A binder to this site on a PDZ domain-containing protein from Polyangiaceae faced a problem of mixed chemistry. The strands and loops of the site presented carboxylates and arginines close to valines and tyrosines, and covering nonpolar surface risked stripping water from the charges beside it.

The target sequence was: MLMAAGCSASVGSIGAVLGRDNESETLYVRDVPKGLAAERAGLIPGDEIVMIDGVYVRDLTSTQVRERLRGAPGSAVELTVVRGRDVRRVRVVRGALKPHEGIKPREEQIVP

The starting binder, a nanobody of 121 residues, was: QVQLVETGGGLVQPGGSLRLSCTASGFTDNRHLSHWVRQAPGKGLEWLSGITYSGGGKFYADSVKGRFTISRDNAKNTLYLQMNSLQPDDTAVYFCAKRADSPGGELKLYWGQGTQVTVSS

Modelled complex:
Amino acid sequence: MLMAAGCSASVGSIGAVLGRDNESETLYVRDVPKGLAAERAGLIPGDEIVMIDGVYVRDLTSTQVRERLRGAPGSAVELTVVRGRDVRRVRVVRGALKPHEGIKPREEQIVP
Amino acid sequence: QVQLVETGGGLVQPGGSLRLSCTASGFTDNRHLSHWVRQAPGKGLEWLSGITYSGGGKFYADSVKGRFTISRDNAKNTLYLQMNSLQPDDTAVYFCAKRADSPGGELKLYWGQGTQVTVSS
Repeated sequence: MLMAAGCSASVGSIGAVLGRDNESETLYVRDVPKGLAAERAGLIPGDEIVMIDGVYVRDLTSTQVRERLRGAPGSAVELTVVRGRDVRRVRVVRGALKPHEGIKPREEQIVP
Repeated sequence: QVQLVETGGGLVQPGGSLRLSCTASGFTDNRHLSHWVRQAPGKGLEWLSGITYSGGGKFYADSVKGRFTISRDNAKNTLYLQMNSLQPDDTAVYFCAKRADSPGGELKLYWGQGTQVTVSS
């Protein structure tokens, strides 16, 4: 499945739909499509990504997050993930990003 | 000092409802999801629900989906869990949990003492 950002057909991705909370800038897993790298790595919706390859996401813009999650298909990225009381290091092997018709990225918005 | 305090537990009949509260104090940032977790007698911890600071992202374990609702009031630094259609299997100590950055740069886990929920006729 697509990352929440546009990219070229030669770019690999982790195969998860991510959201970033507008107020706190928390990065989290919104959805885990079946058959893609994030599911194989054991990610689930609600997982919070706190680090990408040892870099704390609080120090990254959303553009920088996308860039660090992208990479050659077959390459790995290491995520530090929080799930309730558990902290896990999750290695995700990037899959090839496939073009999708009509799929719009989901954006998180603050609802007053 | 950082603190999480859960309240609202009690004895309720099957089919009943309770609303749990978790008041946070002393936290200096809001960058991590807040969660509800429970521990039934003699069992391990079970993650139930998580929420983003803005409330725009809410997540539930399958075992509680449709019956429990997480929410928050940021003006009061309070997290809520509305529990409906309670059954004996929901009997547990309920905790809120949150990680936060510490001055030493490490990510610390905080949780309260918990509040007992007992569902019995």

All structures and outcomes described here came from computation rather than measurement. Residues were numbered sequentially along each chain, without an antibody numbering scheme. Every replacement was made in the binder, and each variant was built on and compared with the baseline, the best design up to that point.

For the variant with S54->H and D101->L, predicted binding deteriorated. In the starting design, S54 in CDR2 had hydrogen-bonded to target D21 through both backbone and side chain, while D101 in CDR3 had formed a salt bridge with target R58. The variant could not be placed reliably on the target, but leucine cannot form that bridge, and histidine may have fitted poorly in the space of a small hydroxyl.

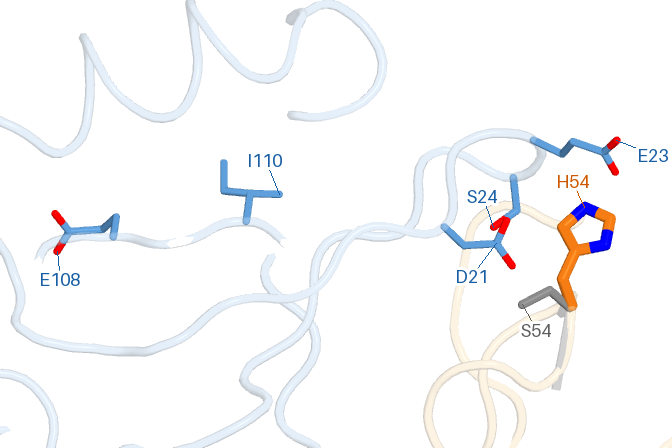
S54->H is shown near target D21, E23 and S24, with the old side chain gray, the new one orange and target residues blue. Each close-up shows one of several predicted models, with close polar atoms joined by dashes; the discussion ignores those that don't recur across predictions.

R31->K and L33->Q, both in CDR1, together lowered the predicted affinity. R31 had bonded through its backbone to target T26 and lain against the like-charged target R58. L33 had rested on target T26 and E48, with a backbone hydrogen bond to the latter. Lysine kept the charge and glutamine added polarity, but without a dependable model of the complex the loss could be assigned to neither.

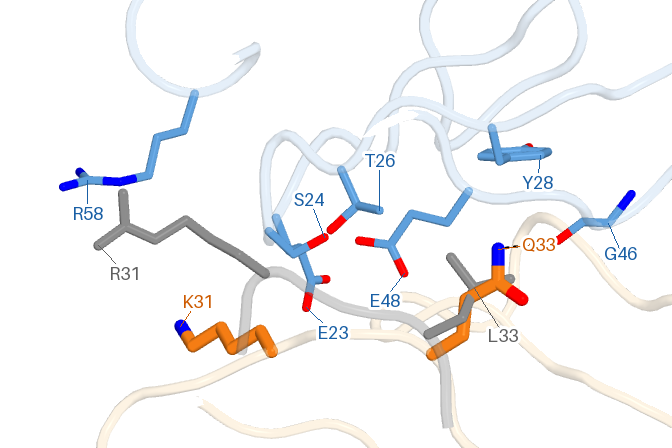
L33->Q and R31->K are shown with target T26, Y28, E48 and R58.

With R31->N, R99->D and D101->Q, the binder was predicted to bind less tightly. R99 in CDR3 had lain across target V82 and V87 and hydrogen-bonded to the backbone of target R85. The new contacts were unresolved. A short, negative aspartate was unlikely to reproduce those of arginine, and neutral Q101 gave up the charge pairing with target R58, so either could have contributed.

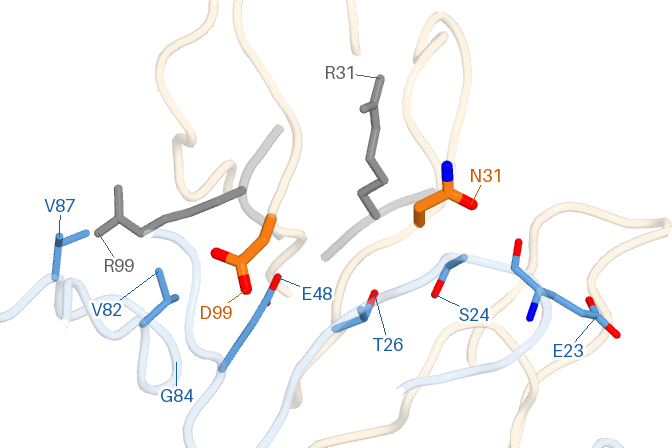
R99->D and R31->N are laid onto the earlier pose, near target T26, E48, V82 and V87.

The variant carrying S54->N, F59->Q and A97->E was set against the baseline, and its computed binding was inferior. F59 in CDR2 had covered target Y28, P45 and G46, S54 had bonded to target D21, and A97 in CDR3 had only grazed target R85. No trustworthy geometry emerged, leaving the loss of the aromatic ring as one plausible cause among several.

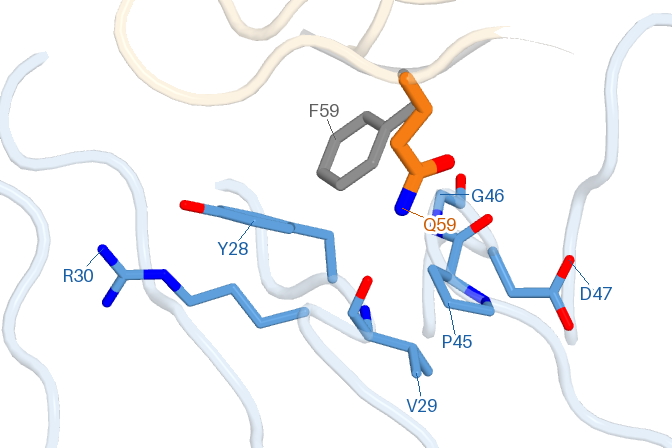
F59->Q is laid onto the earlier pose beside target Y28, P45 and G46.

The combination of L33->V, S54->Y and L109->V was roughly neutral for predicted binding, and the baseline was retained. It shortened two leucines, one facing target T26 and E48 and the other, in CDR3, facing target R85, and it removed the serine bonded to target D21. Because the arrangement of the complex was uncertain, tolerance at all three positions could not be distinguished from effects that cancelled.

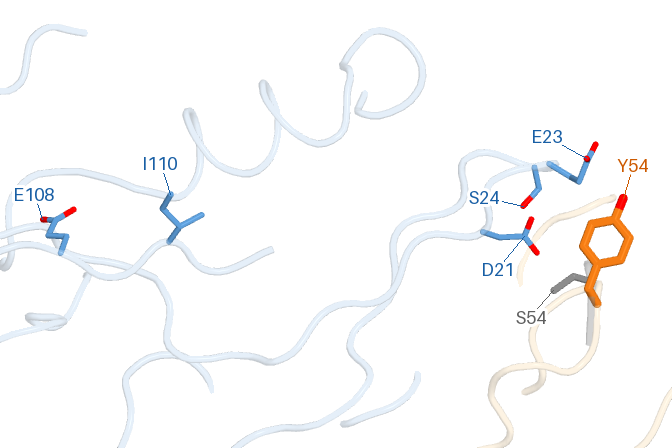
S54->Y is shown near target D21, E23 and S24.

For the Y53->N, F59->Y and D101->L variant, modelled binding weakened. Y53 in CDR2 had leaned on target E23, and asparagine offered less surface, while the ring at position 59 acquired a hydroxyl. The variant had no well-defined placement, although a second loss involving L101 was consistent with a useful salt bridge to target R58.

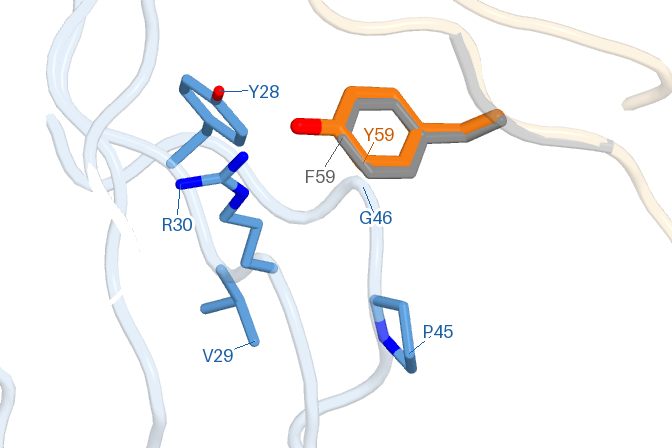
F59->Y is superimposed on the earlier pose near target Y28, R30 and P45.

L33->I with D101->V reduced the expected affinity. Isoleucine preserved the hydrocarbon character that leucine had presented to target T26 and E48, whereas valine removed the carboxylate opposite target R58. The lost charge seemed the likelier cause, though no reliable structure supported that inference.

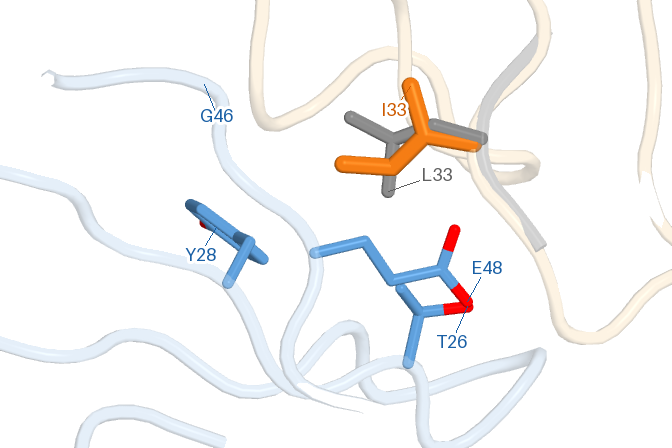
L33->I is shown among target T26, Y28, G46 and E48.

With F59->I and L109->E, the binder appeared in the computation to bind less tightly. Isoleucine lacked the flat ring that had covered target Y28, P45 and G46. Glutamate could in principle have paired with target R85, which L109 had touched, but its position was undetermined and the pair brought no net benefit.

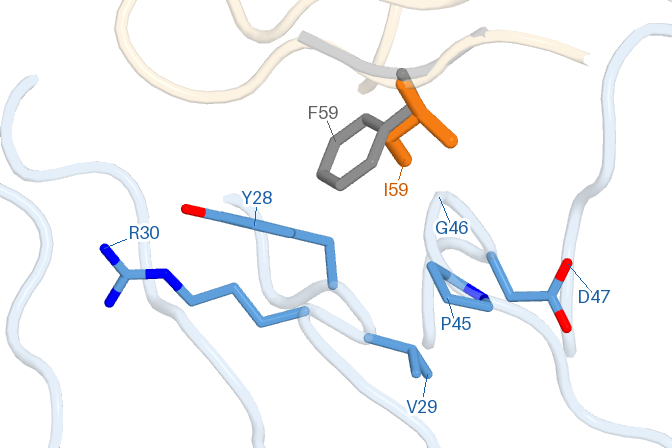
F59->I is laid onto the earlier pose beside target Y28, P45 and G46.

When the L33->Q and L109->V variant was compared with the baseline, its predicted binding was far superior. Q33 exchanged leucine's contacts with target T26 and E48 for a hydrogen bond to the backbone of target G46, and V109 met target V82 as well as R85. Binder R31 left target T26 and R58 to bond with target E23 and S24, and framework W47 gained contact with target I44. Relief of the repulsion between arginines and broader nonpolar contact may both have helped. Each replacement had appeared earlier in other company without a gain, so neither could take sole credit. This variant became the baseline.

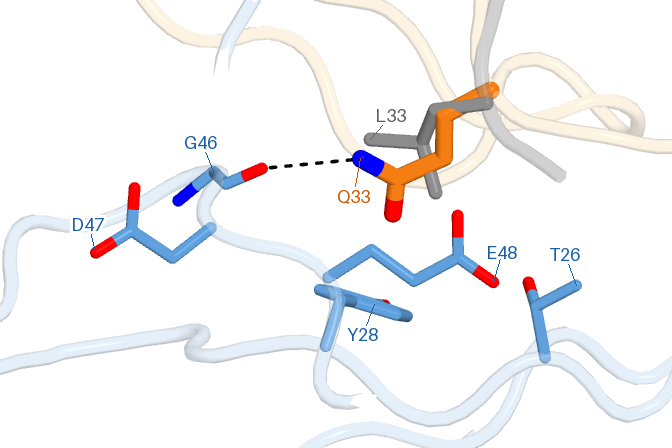
L33->Q is shown with target T26, Y28, G46 and E48.

The effect of T52->H with A97->N was strongly unfavorable for predicted binding. In the baseline, T52 in CDR2 hydrogen-bonded to target D21 and touched target Y28, while A97 sat against target G84 and R85. Both replacements enlarged small residues in direct contact, which suggested crowding, although no credible complex was obtained to confirm it.

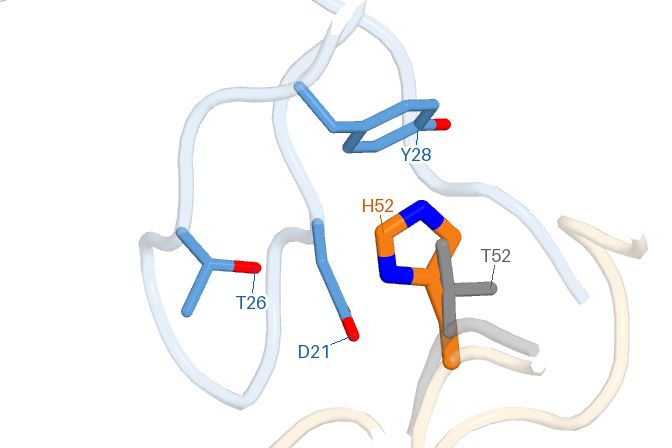
T52->H is shown near target D21, T26 and Y28.

For the R31->K and R99->L variant, computed binding probably deteriorated. In this baseline R99 formed a salt bridge with target E48 and lay on target V50, whereas L99 touched only target V82. K31 stayed against target S24 but lacked arginine's hydrogen bonds. Binder H32 gained a bond to target E48, while Q33 lost its bond to target G46 and L107 withdrew from target V82 and V87. The missing salt bridge was thus only one candidate cause, and the baseline stood.

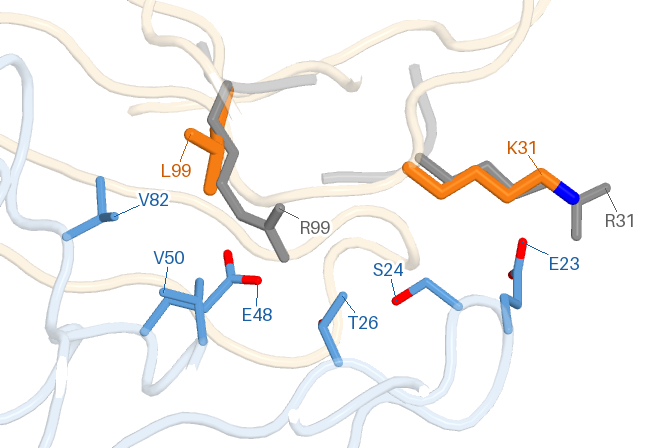
R99->L and R31->K are shown with target S24, E48, V50 and V82.

Q33->I and H35->S together raised the predicted affinity. I33 gave up the hydrogen bond to target G46 and settled against target T26, Y28 and E48, while S35 in CDR1 scarcely reached target G84, which histidine had contacted. The fit of a branched hydrocarbon against these strands was the more plausible source of the gain, though it was not isolated. Both replacements were carried forward.

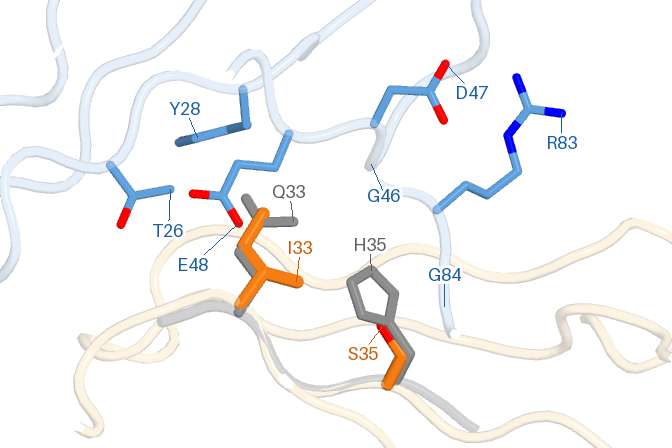
Q33->I and H35->S are shown with target T26, Y28, E48 and G84.

With R31->S and I33->W, the modelled binder held the target less tightly. Serine retained little of arginine's contact with target S24 and lost the backbone bond. Tryptophan kept target Y28 and E48 but traded target T26 for G46, and binder F59 gained contact with target R30. The indole may have been too bulky, or the looser attachment at position 31 may have been responsible.

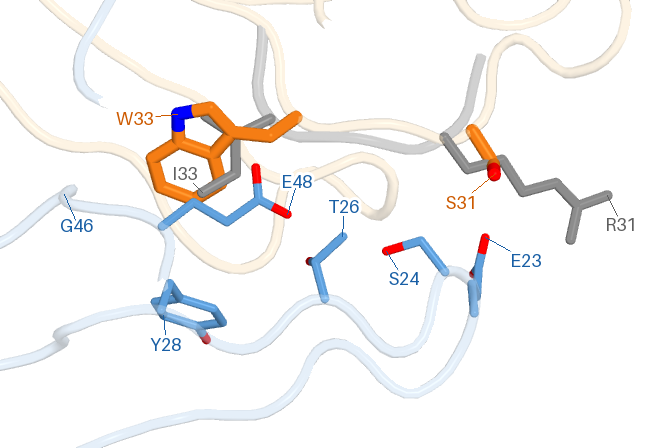
I33->W and R31->S are shown near target S24, Y28, G46 and E48.

Set against the baseline, the R99->N and G105->M variant was inferior in predicted binding. M105 in CDR3 preserved glycine's backbone hydrogen bond to target Y56, but N99 lost the salt bridge to target E48 and only brushed target V50 and V82. This pointed to the loss of the long, positive side chain, which new bonds from binder R31 to target T26 and from binder H32 to target E48 apparently did not offset.

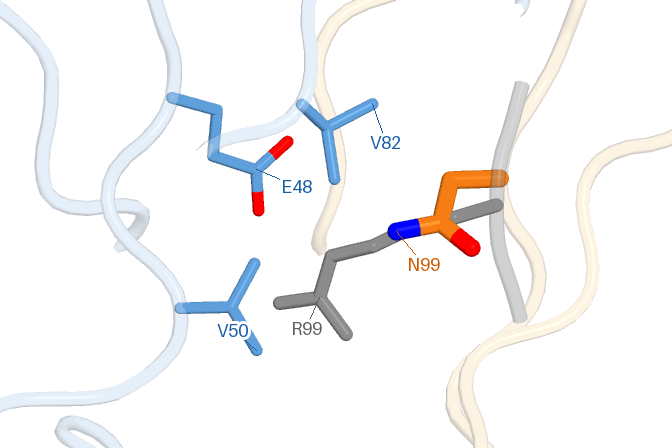
R99->N is shown with target E48, V50 and V82.

The combination of R31->K, H32->G and S35->H was favorable for predicted binding. The restored H35 lay against target R83 and G84 and hydrogen-bonded to the G84 backbone. G32 made a backbone bond to target T26 where histidine had made only marginal contact, although K31 lost the bond to target S24. Nearby, binder N30 met target S24, and I33 shifted from target T26 to G46 while bonding through its backbone to target E48. Glycine may have let CDR1 lie closer to the strands, but its share could not be separated from that of H35. All three replacements entered the baseline.

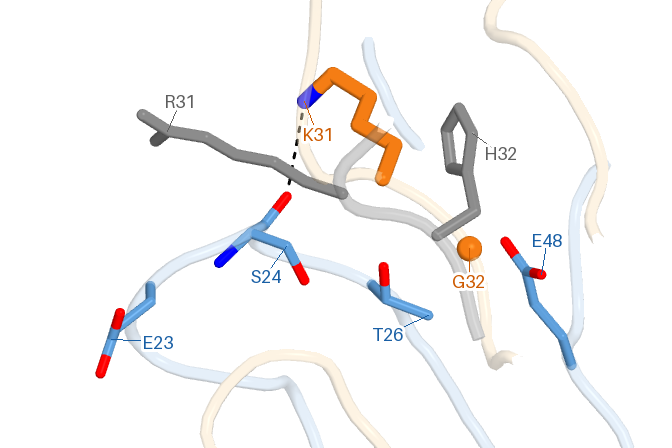
R31->K and H32->G are shown near target S24, T26 and E48.

For the G105->W and L107->S variant, expected binding declined. L107 in CDR3 had covered target V50, V82 and V87, whereas S107 made only a backbone bond to target Y56, and the backbone bond from position 105 moved from target Y56 to R58. CDR1 also shifted, with K31 regaining target S24 and G32 losing target T26. Uncovering the valine cluster was a likely cost.

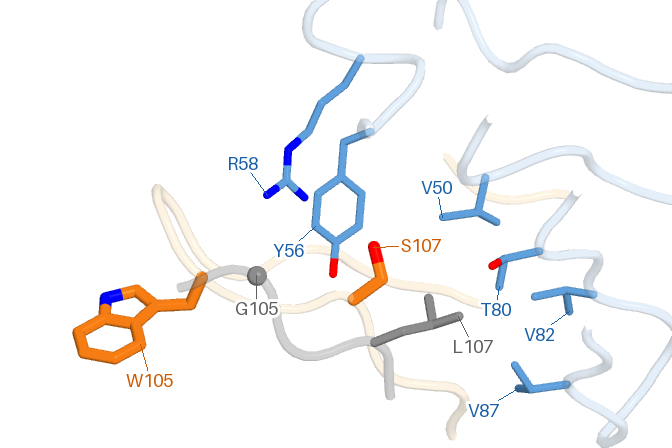
L107->S and G105->W are shown with target V50, Y56, R58, V82 and V87.

D101->P with G105->R lowered the computed affinity. Neither new residue kept a persistent contact with the target, so the salt bridge to target R58 and the backbone bond to target Y56 both disappeared. Binder N30 and I33 also lost contact with target S24 and G46, respectively. Introducing proline while removing glycine may additionally have restricted the shape of CDR3.

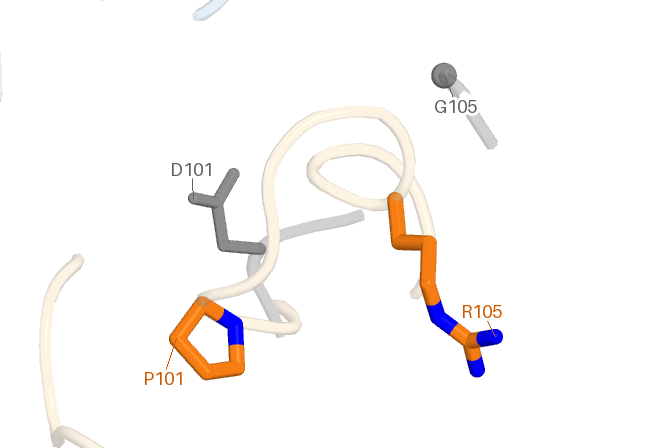
G105->R and D101->P are shown with the old binder laid onto the new pose and no target residue close enough to be drawn.

With Y53->G and D101->P, the binder was predicted to bind far less tightly. P101 again abandoned target R58, and the same N30 and I33 contacts were lost. G53 gave up tyrosine's contact with target E23 and hardly reached target D21. The larger decline suggested a contribution from the Y53 ring, although that replacement was never examined alone.

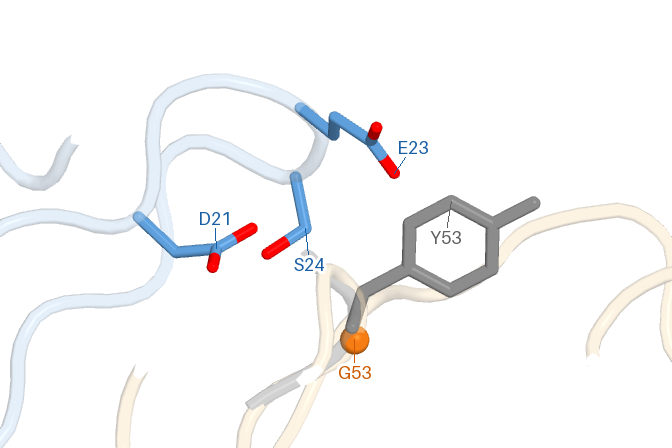
Y53->G is shown near target D21, E23 and S24.

The best design overall was the baseline established by R31->K, H32->G and S35->H. It differed from the start by R31->K, H32->G, L33->I and L109->V, had a confidently modelled interface, and was predicted to bind far better.

Its sequence was: QVQLVETGGGLVQPGGSLRLSCTASGFTDNKGISHWVRQAPGKGLEWLSGITYSGGGKFYADSVKGRFTISRDNAKNTLYLQMNSLQPDDTAVYFCAKRADSPGGELKVYWGQGTQVTVSS

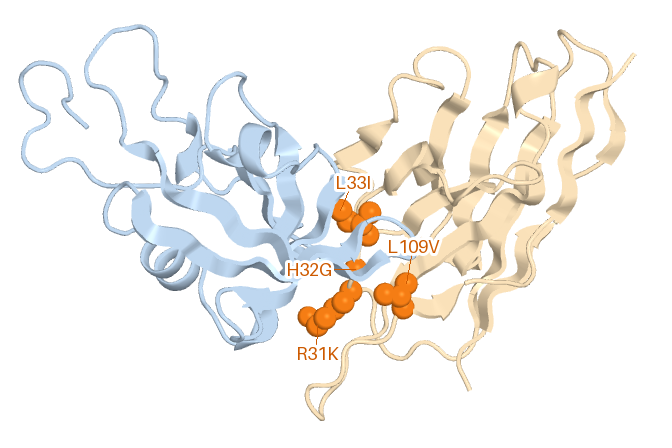
The whole final complex is shown with the target pale blue, the binder pale orange and the side chains that differ from the start as orange spheres.

Taken together, and allowing that replacements always came in groups, the predictions favored a CDR3 that matched both charge and nonpolar surface. R99 paired with target E48 and D101 with target R58, while L107 covered the target's valine cluster and V109 met target V82 and R85. Framework V37, L45 and W111 also surrounded that arginine. In CDR1 the predictions favored a flexible G32 bonded to target T26, a branched aliphatic I33 against target Y28 and E48, and H35 bonded to target G84. In CDR2 they favored the small hydroxyl residues T52 and S54 at target D21, with aromatic Y53 on target E23 and F59 on target Y28 and P45, although one variant lost S54 without a net penalty. The combinations to avoid, by the same predictions, were those that removed the charge at binder positions 99 or 101, took the rings from 53 or 59, made 107 small and polar, enlarged 52, 97 or 105, or placed tryptophan at 33.